# A nanobody against acylphosphatase, swap by swap

A glutamate on one helix of this PVC-group acylphosphatase marked the binding site with its negative charge. Nearby lay a second helix, bearing a histidine, and a glycine-rich loop.

Target: MPLVRRRYFFSGHVQGVGFRATCRHLAGGYQVLGHVRNLSDGRVELLAEGSSAEIDRLIEAIKSEMGHYIRETTVHDEPCGEPALTSFAIRL

Starting nanobody: QVQLQESGGGLVQAGGSLRLSCAASGRTISEFIMGWYRQAPGKERELVATILRSGSTNYADSVRGRFTIARDNAKNTVYLQMNSLNPEDTAVYYCNAFKFDFLSGRDYGYWGQGTQVTVSS

This is the structural model for those sequences.
Amino acid sequence: MPLVRRRYFFSGHVQGVGFRATCRHLAGGYQVLGHVRNLSDGRVELLAEGSSAEIDRLIEAIKSEMGHYIRETTVHDEPCGEPALTSFAIRL
Amino acid sequence: QVQLQESGGGLVQAGGSLRLSCAASGRTISEFIMGWYRQAPGKERELVATILRSGSTNYADSVRGRFTIARDNAKNTVYLQMNSLNPEDTAVYYCNAFKFDFLSGRDYGYWGQGTQVTVSS
Repeated sequence: MPLVRRRYFFSGHVQGVGFRATCRHLAGGYQVLGHVRNLSDGRVELLAEGSSAEIDRLIEAIKSEMGHYIRETTVHDEPCGEPALTSFAIRL
Repeated sequence: QVQLQESGGGLVQAGGSLRLSCAASGRTISEFIMGWYRQAPGKERELVATILRSGSTNYADSVRGRFTIARDNAKNTVYLQMNSLNPEDTAVYYCNAFKFDFLSGRDYGYWGQGTQVTVSS
């Protein structure tokens, strides 16, 4: 299974509602590394590295739990491996 | 506070079935993302199954198709139906409840004491 790295941006009422804590909790159930953090423009950024199937399952779980807060999701592919990731963490 | 009590573990022959229960008290389980985890001796705790507040489920690859997580909100109980058990399923099984608490601004994870499942060949 090839690894991919994707950067997601969530907009809407996504800060102050437990979005990051929920993402970190859910990420523990999938073979995905990365981080989640609040951006100064009000969005949440989620970086995910793993197989595309595992990343998709994580994103589906997040939307199932928090989708009522999400207005829009955008995604960008990135090269894997730099910087190397060792966990899934909340970042400031 | 929520308290979680697992039950239904035991000794079973390979190929057999068990149903684990996790009874909750103090708060309703509908408020939480519920999960089952397991830990075999000398190994790290691993996720087995999750049920989201929406009812959506996810399973570890090693148990997909054999285990089923279900929630009964009226009984405030989460179940794990385990079929086609093999010796590699031997572990202590833990129930977990997760919630972000808006009032405190903190996330909470609650764990039960665990129930032993032993699968003999």

All structures and outcomes here came from structure prediction, and no binding was measured. Nanobody numbering is sequential.

At the start, the binder's CDR2 loop met that glutamate, Glu65, while CDR3 lay across the target's Val17, Gly18, Ala21, Thr22 and His25. Each trial swapped binder residues in the best design so far, the baseline.

## Trial 1: Isoleucine in place of Leu52, serine in place of Phe100

Leu52 rested against the target's Ala61 and Glu65, and Phe100 against its Val17 and Gly18. Following these swaps, the complex showed impaired predicted binding. Ile52 kept both partners, but Ser100 reached only Gly18, suggesting a cost in lost nonpolar cover.

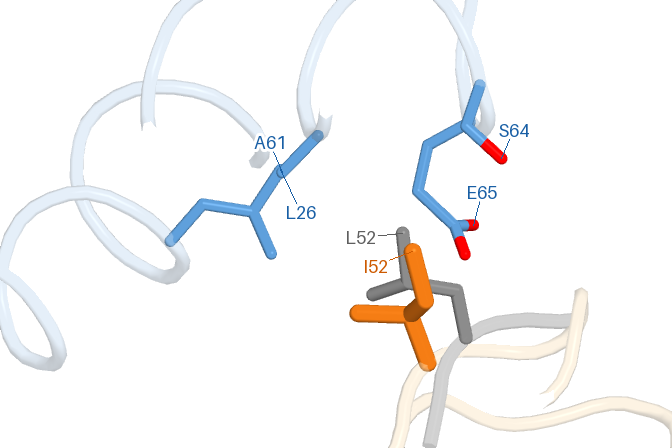
Isoleucine in place of Leu52 near Ala61 and Glu65, with the old side chain gray, the new orange and target residues blue. Each close-up shows one of several predicted models, with close polar atoms joined by dashes; a bond that most other predictions lack is treated as absent in the text.

## Trial 2: Glutamate in place of Arg53, tryptophan in place of Phe100

Arg53 made a salt bridge and a backbone hydrogen bond to target Glu65, while Phe100 covered the glycine-rich loop. With these swaps, the modelled binder held the target far less firmly. No reliable pose emerged. Charge repulsion was a plausible cause, though tryptophan's bulk may have contributed.

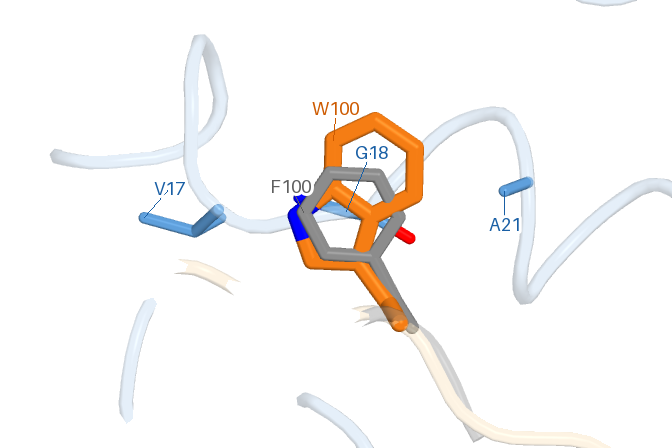
Tryptophan in place of Phe100, with target Val17, Gly18 and Ala21.

## Trial 3: Alanine in place of Asn58, tyrosine in place of Phe100

Asn58 leaned on target Tyr30, and Phe100 on Val17 and Gly18. The variant's predicted affinity was roughly maintained, and the baseline stood. Ala58 still touched Tyr30, while Tyr100 preserved the ring's contacts and added Ala21.

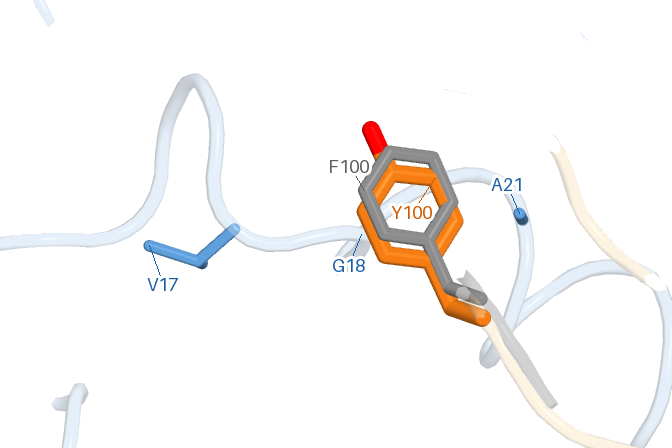
Tyrosine in place of Phe100, with target Val17, Gly18 and Ala21.

## Trial 4: Isoleucine in place of Lys99

Lys99, in CDR3, had no consistent partner on the target. Following the swap, the complex showed improved predicted binding, and this became the baseline. Ile99 also made no lasting contact, but binder Phe102 now met target Val17. The β-branched side chain may have helped indirectly by shaping CDR3.

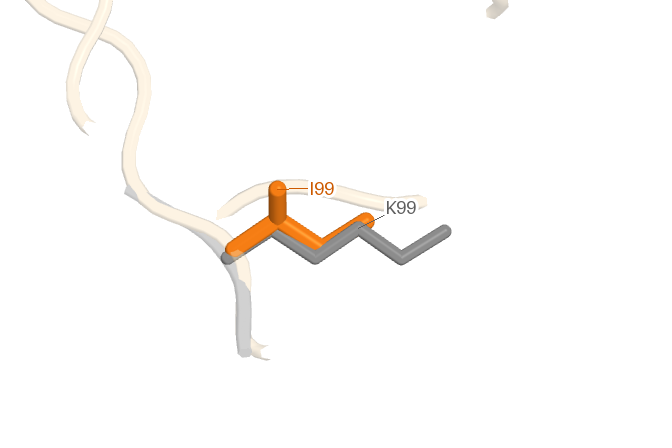
Isoleucine in place of Lys99, with no target residue near enough to draw.

## Trial 5: Leucine in place of Ile33, proline in place of Phe98

Ile33, in CDR1, bridged the target's His25 and Glu65, and Phe98 covered its Ala21, Thr22 and His25. With these swaps, the binder was predicted to hold far less firmly. Its placement became uncertain. Proline removed a ring and restricted the backbone, although leucine's different branching could also have mattered.

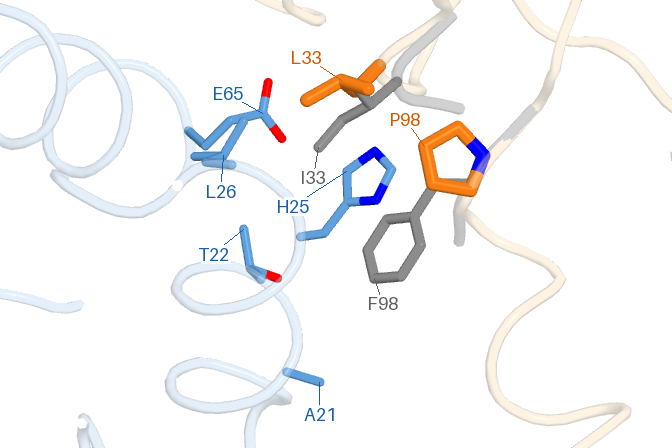
Leucine in place of Ile33 and proline in place of Phe98, overlaid on the baseline pose near target Thr22, His25 and Glu65.

## Trial 6: Asparagine in place of Phe100

Phe100 lay over the target's Val17 and Gly18. The variant's computed affinity decreased sharply. Asn100 hydrogen-bonded to both backbones but packed only against Gly18, and binder Ser56 lost a hydrogen bond to target Ser64. Polar bonds, which compete with water, apparently could not replace the ring's broad surface.

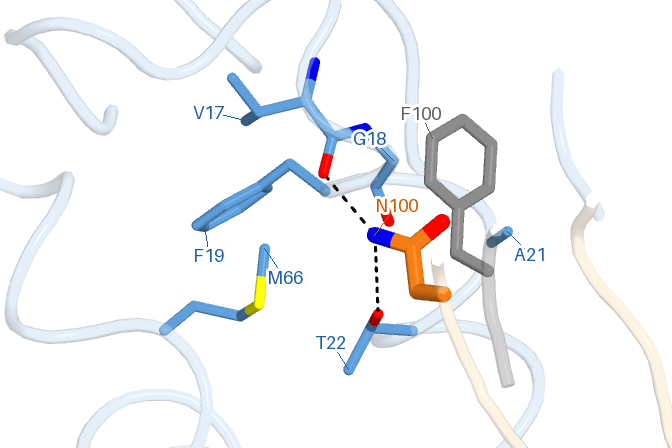
Asparagine in place of Phe100, with target Val17, Gly18 and Ala21.

## Trial 7: Arginine in place of Phe102

Phe102 touched target Val17. Following the swap, the complex showed impaired modelled binding. Arg102 left Val17 and hydrogen-bonded to target Tyr69, probably a poor trade for nonpolar contact.

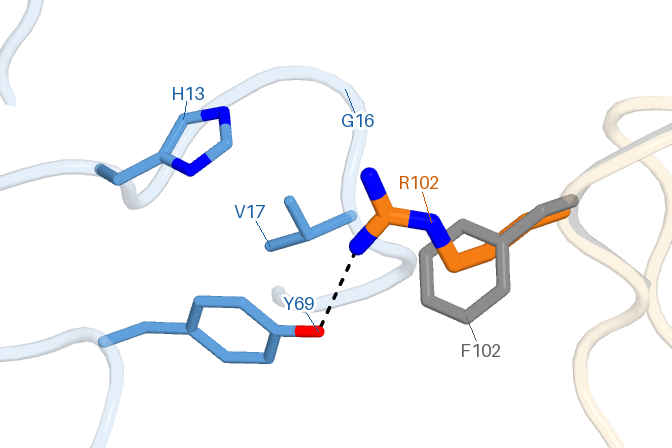
Arginine in place of Phe102, with target Val17 and Tyr69.

## Trial 8: Glycine in place of Asn58, tyrosine in place of Asp107

In this baseline, Asn58 touched target Tyr30 and hydrogen-bonded to the Gly29 backbone. Asp107 met target Ala21 and formed a salt bridge with Arg24. With these swaps, the binder was expected to hold far less firmly. No dependable pose remained, so lost polar contacts, glycine's flexibility and tyrosine's bulk could not be separated.

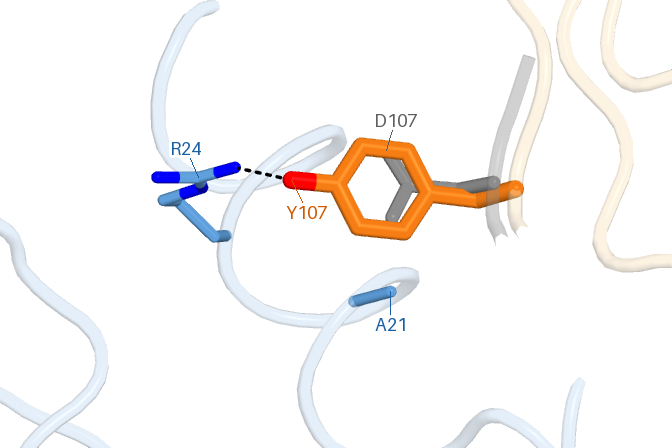
Tyrosine in place of Asp107, with target Ala21 and Arg24.

## Trial 9: Threonine in place of Ile33, glutamine in place of Phe102

Ile33 contacted the target's His25 and Glu65, and Phe102 its Val17. The variant's predicted affinity fell steeply. Its position on the target was unresolved, perhaps because two nonpolar contacts had turned polar together.

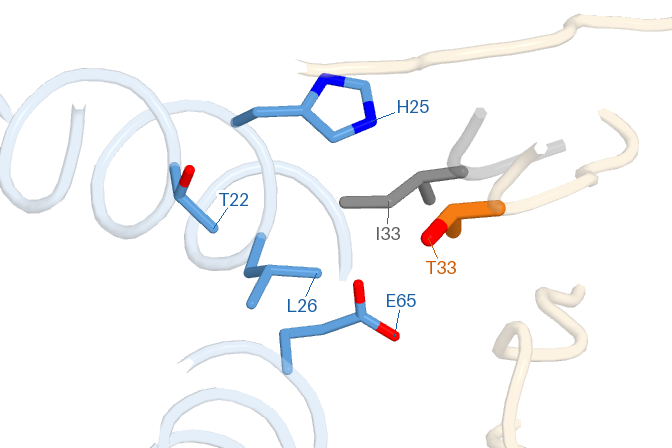
Threonine in place of Ile33, with target His25 and Glu65.

## Trial 10: Alanine in place of Asn58, tyrosine in place of Phe100

The pair from trial 3 returned, now alongside Ile99. Asn58 engaged target Gly29 and Tyr30, and Phe100 covered Val17 and Gly18. Following the swaps, the complex showed impaired predicted binding. Tyr100 kept its partners without adding Ala21, while Ala58 only grazed Tyr30. Losing the Gly29 hydrogen bond, absent from the earlier baseline, may explain the different outcome.

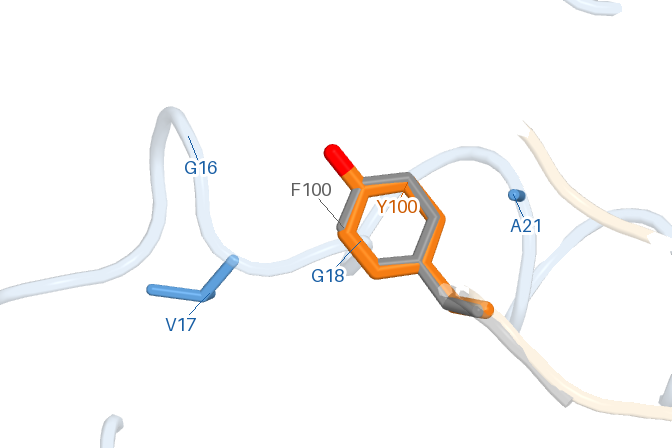
Tyrosine in place of Phe100, with target Gly16, Val17, Gly18 and Ala21.

## Trial 11: Threonine in place of Leu52, serine in place of Asn58

Leu52 met the target's Ala61 and Glu65, and Asn58 its Gly29 and Tyr30. With these swaps, the modelled binder held less firmly. Thr52 lost Ala61, Ser58 bonded to Tyr30 instead of Gly29, and binder Phe102 left Val17. A new bond from binder Ser54 to the target's Ser64 backbone seemingly did not compensate.

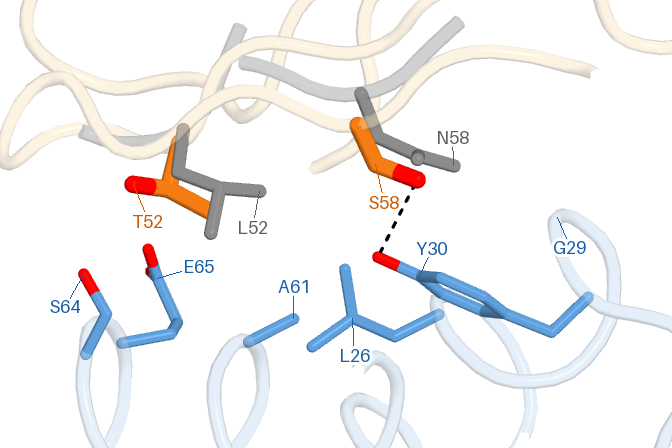
Threonine in place of Leu52 and serine in place of Asn58, with target Gly29, Tyr30, Ala61 and Glu65.

## Trial 12: Leucine in place of Phe98, histidine in place of Phe100

Together, the two phenylalanines covered the target from Val17 to His25. The variant's computed affinity decreased greatly. No trustworthy pose was found, possibly because leucine lacked a flat face and histidine was smaller and more polar.

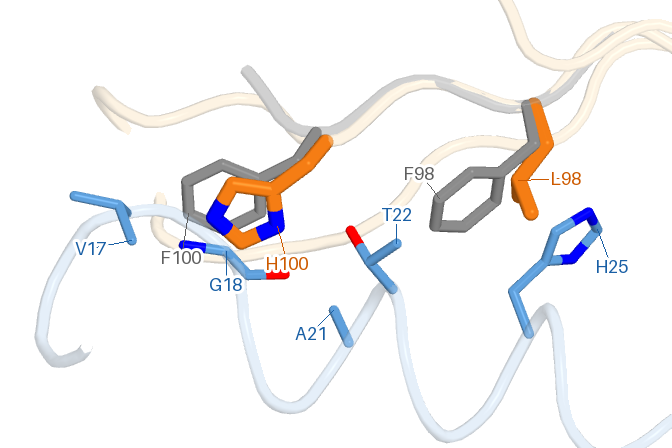
Leucine in place of Phe98 and histidine in place of Phe100, overlaid on the baseline pose near target Val17, Gly18, Ala21 and His25.

## Trial 13: Histidine in place of Leu52, alanine in place of Arg53

Both old residues pressed against target Glu65, with Leu52 also reaching Ala61. Following the swaps, the complex showed severely impaired predicted binding. The binder had no well-defined pose. Alanine could form no salt bridge, and histidine may have fitted leucine's niche poorly.

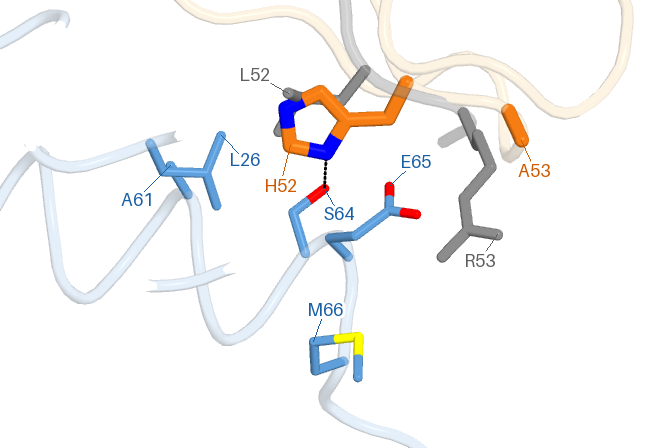
Histidine in place of Leu52 and alanine in place of Arg53, with target Ala61 and Glu65.

## Trial 14: Arginine in place of Ser56

Ser56 hydrogen-bonded to target Ser64. With arginine, the binder was predicted to hold about as firmly, and the baseline stood. Arg56 lay along target Glu60 and Ser64, apparently an even exchange for the hydrogen bond.

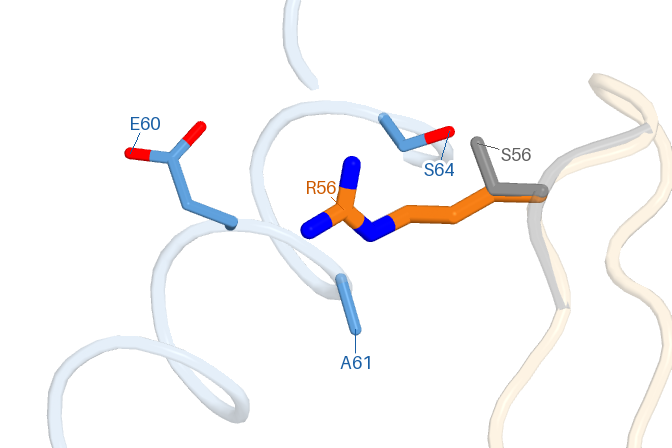
Arginine in place of Ser56, with target Glu60, Ala61 and Ser64.

## Trial 15: Tyrosine in place of both Phe98 and Asp107

Phe98 covered the target's Ala21, Thr22 and His25, while Asp107 met its Ala21 and Arg24. The variant's expected affinity dropped sharply. No convincing pose emerged. Tyr107 was shared with trial 8, which made it a suspect, but the added hydroxyl at 98 could also have interfered.

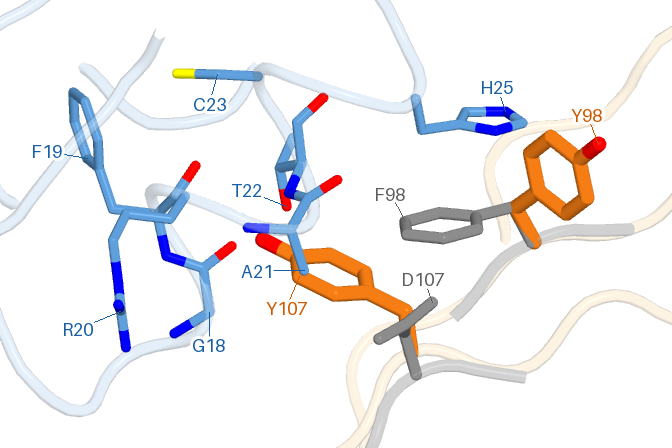
Tyrosines in place of Phe98 and Asp107, overlaid on the baseline pose near target Ala21, Thr22 and His25.

## Trial 16: Arginine in place of Ser56, tryptophan in place of Phe98

Ser56 bonded to target Ser64, and Phe98 lay against Ala21, Thr22 and His25. Following these swaps, the complex showed improved predicted binding, and both entered the baseline. Trp98 kept those partners, Arg56 met target Ala61 and formed a salt bridge with Glu60, and binder Phe100 gained Ala21. Since Arg56 alone had changed little, the larger ring probably helped, by itself or together with the arginine.

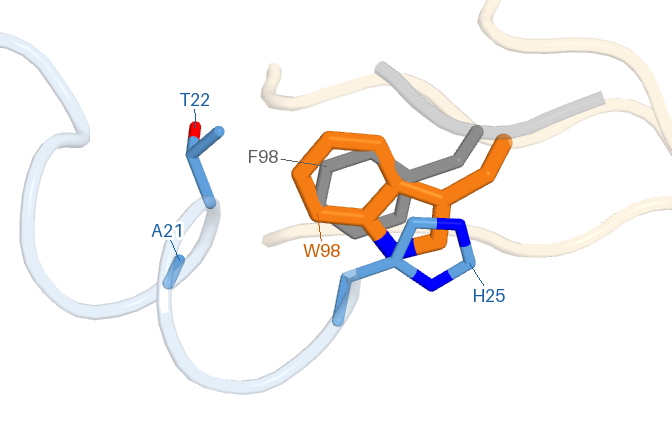
Tryptophan in place of Phe98, with target Ala21, Thr22 and His25.

## Trial 17: Leucine in place of both Phe102 and Gly109

Phe102 now only brushed target Gly16, and Gly109 had no regular partner. With the two leucines, the modelled binder held more firmly, and both were carried forward. Leu102 restored contact with target Val17, Leu109 grazed His25, and binder Asp61 no longer sat near the like-charged target Glu54. Better nonpolar fit was plausible, but neither swap was tested alone.

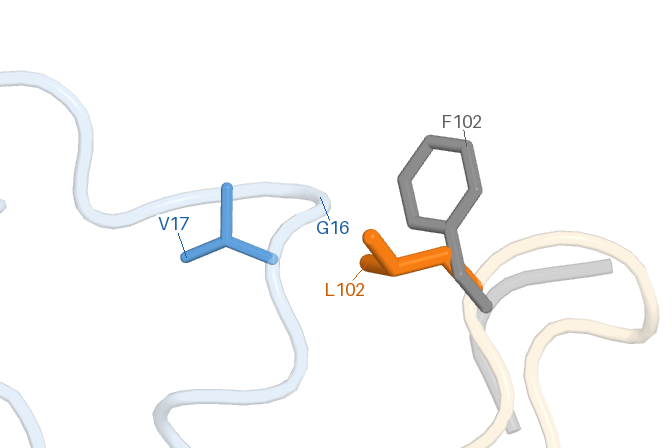
Leucine in place of Phe102, with target Gly16 and Val17.

## Trial 18: Alanine in place of Asp107

Asp107 still touched target Ala21 but no longer paired with Arg24. The variant's predicted affinity was essentially maintained, and the baseline stood. Ala107 made no persistent contact, suggesting that the aspartate contributed little by this stage.

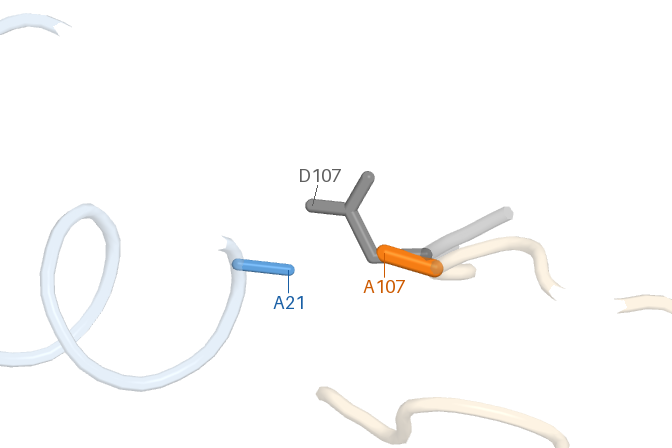
Alanine in place of Asp107, with target Ala21.

## The final design

The best design came from trial 17 and carried Arg56, Trp98, Ile99, Leu102 and Leu109. It had a confidently modelled interface and was predicted to bind far better than the start.

Final nanobody: QVQLQESGGGLVQAGGSLRLSCAASGRTISEFIMGWYRQAPGKERELVATILRSGRTNYADSVRGRFTIARDNAKNTVYLQMNSLNPEDTAVYYCNAWIFDLLSGRDYLYWGQGTQVTVSS

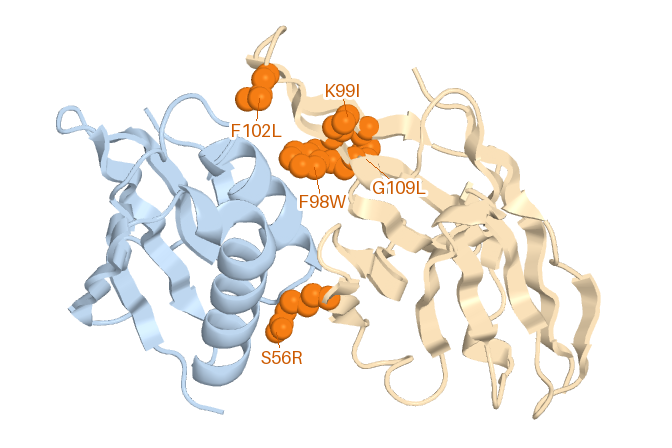
The final complex, with the target pale blue, the binder pale orange and the changed side chains as orange spheres.

## What this target wants

The predictions favored a broad nonpolar surface on the binder's CDR3: tryptophan at 98 over target Ala21, Thr22 and His25, phenylalanine at 100 over Val17 and Gly18, and leucine at 102 against Val17. Isoleucine at 99 helped without touching the target.

Around target Glu65, they favored keeping the binder's aliphatic Ile33 and Leu52 and positively charged Arg53, although these were changed only in paired swaps. Binder Asn58 supplied a hydrogen bond to the target's Gly29 backbone, and Arg56 was accommodated beside its Glu60.

They disfavored small polar residues at 100 and arginine at 102, even when new hydrogen bonds formed. On weaker, paired evidence, they also argued against proline at 98, loss of the positive charge at 53, and tyrosine at 107, where alanine was tolerated.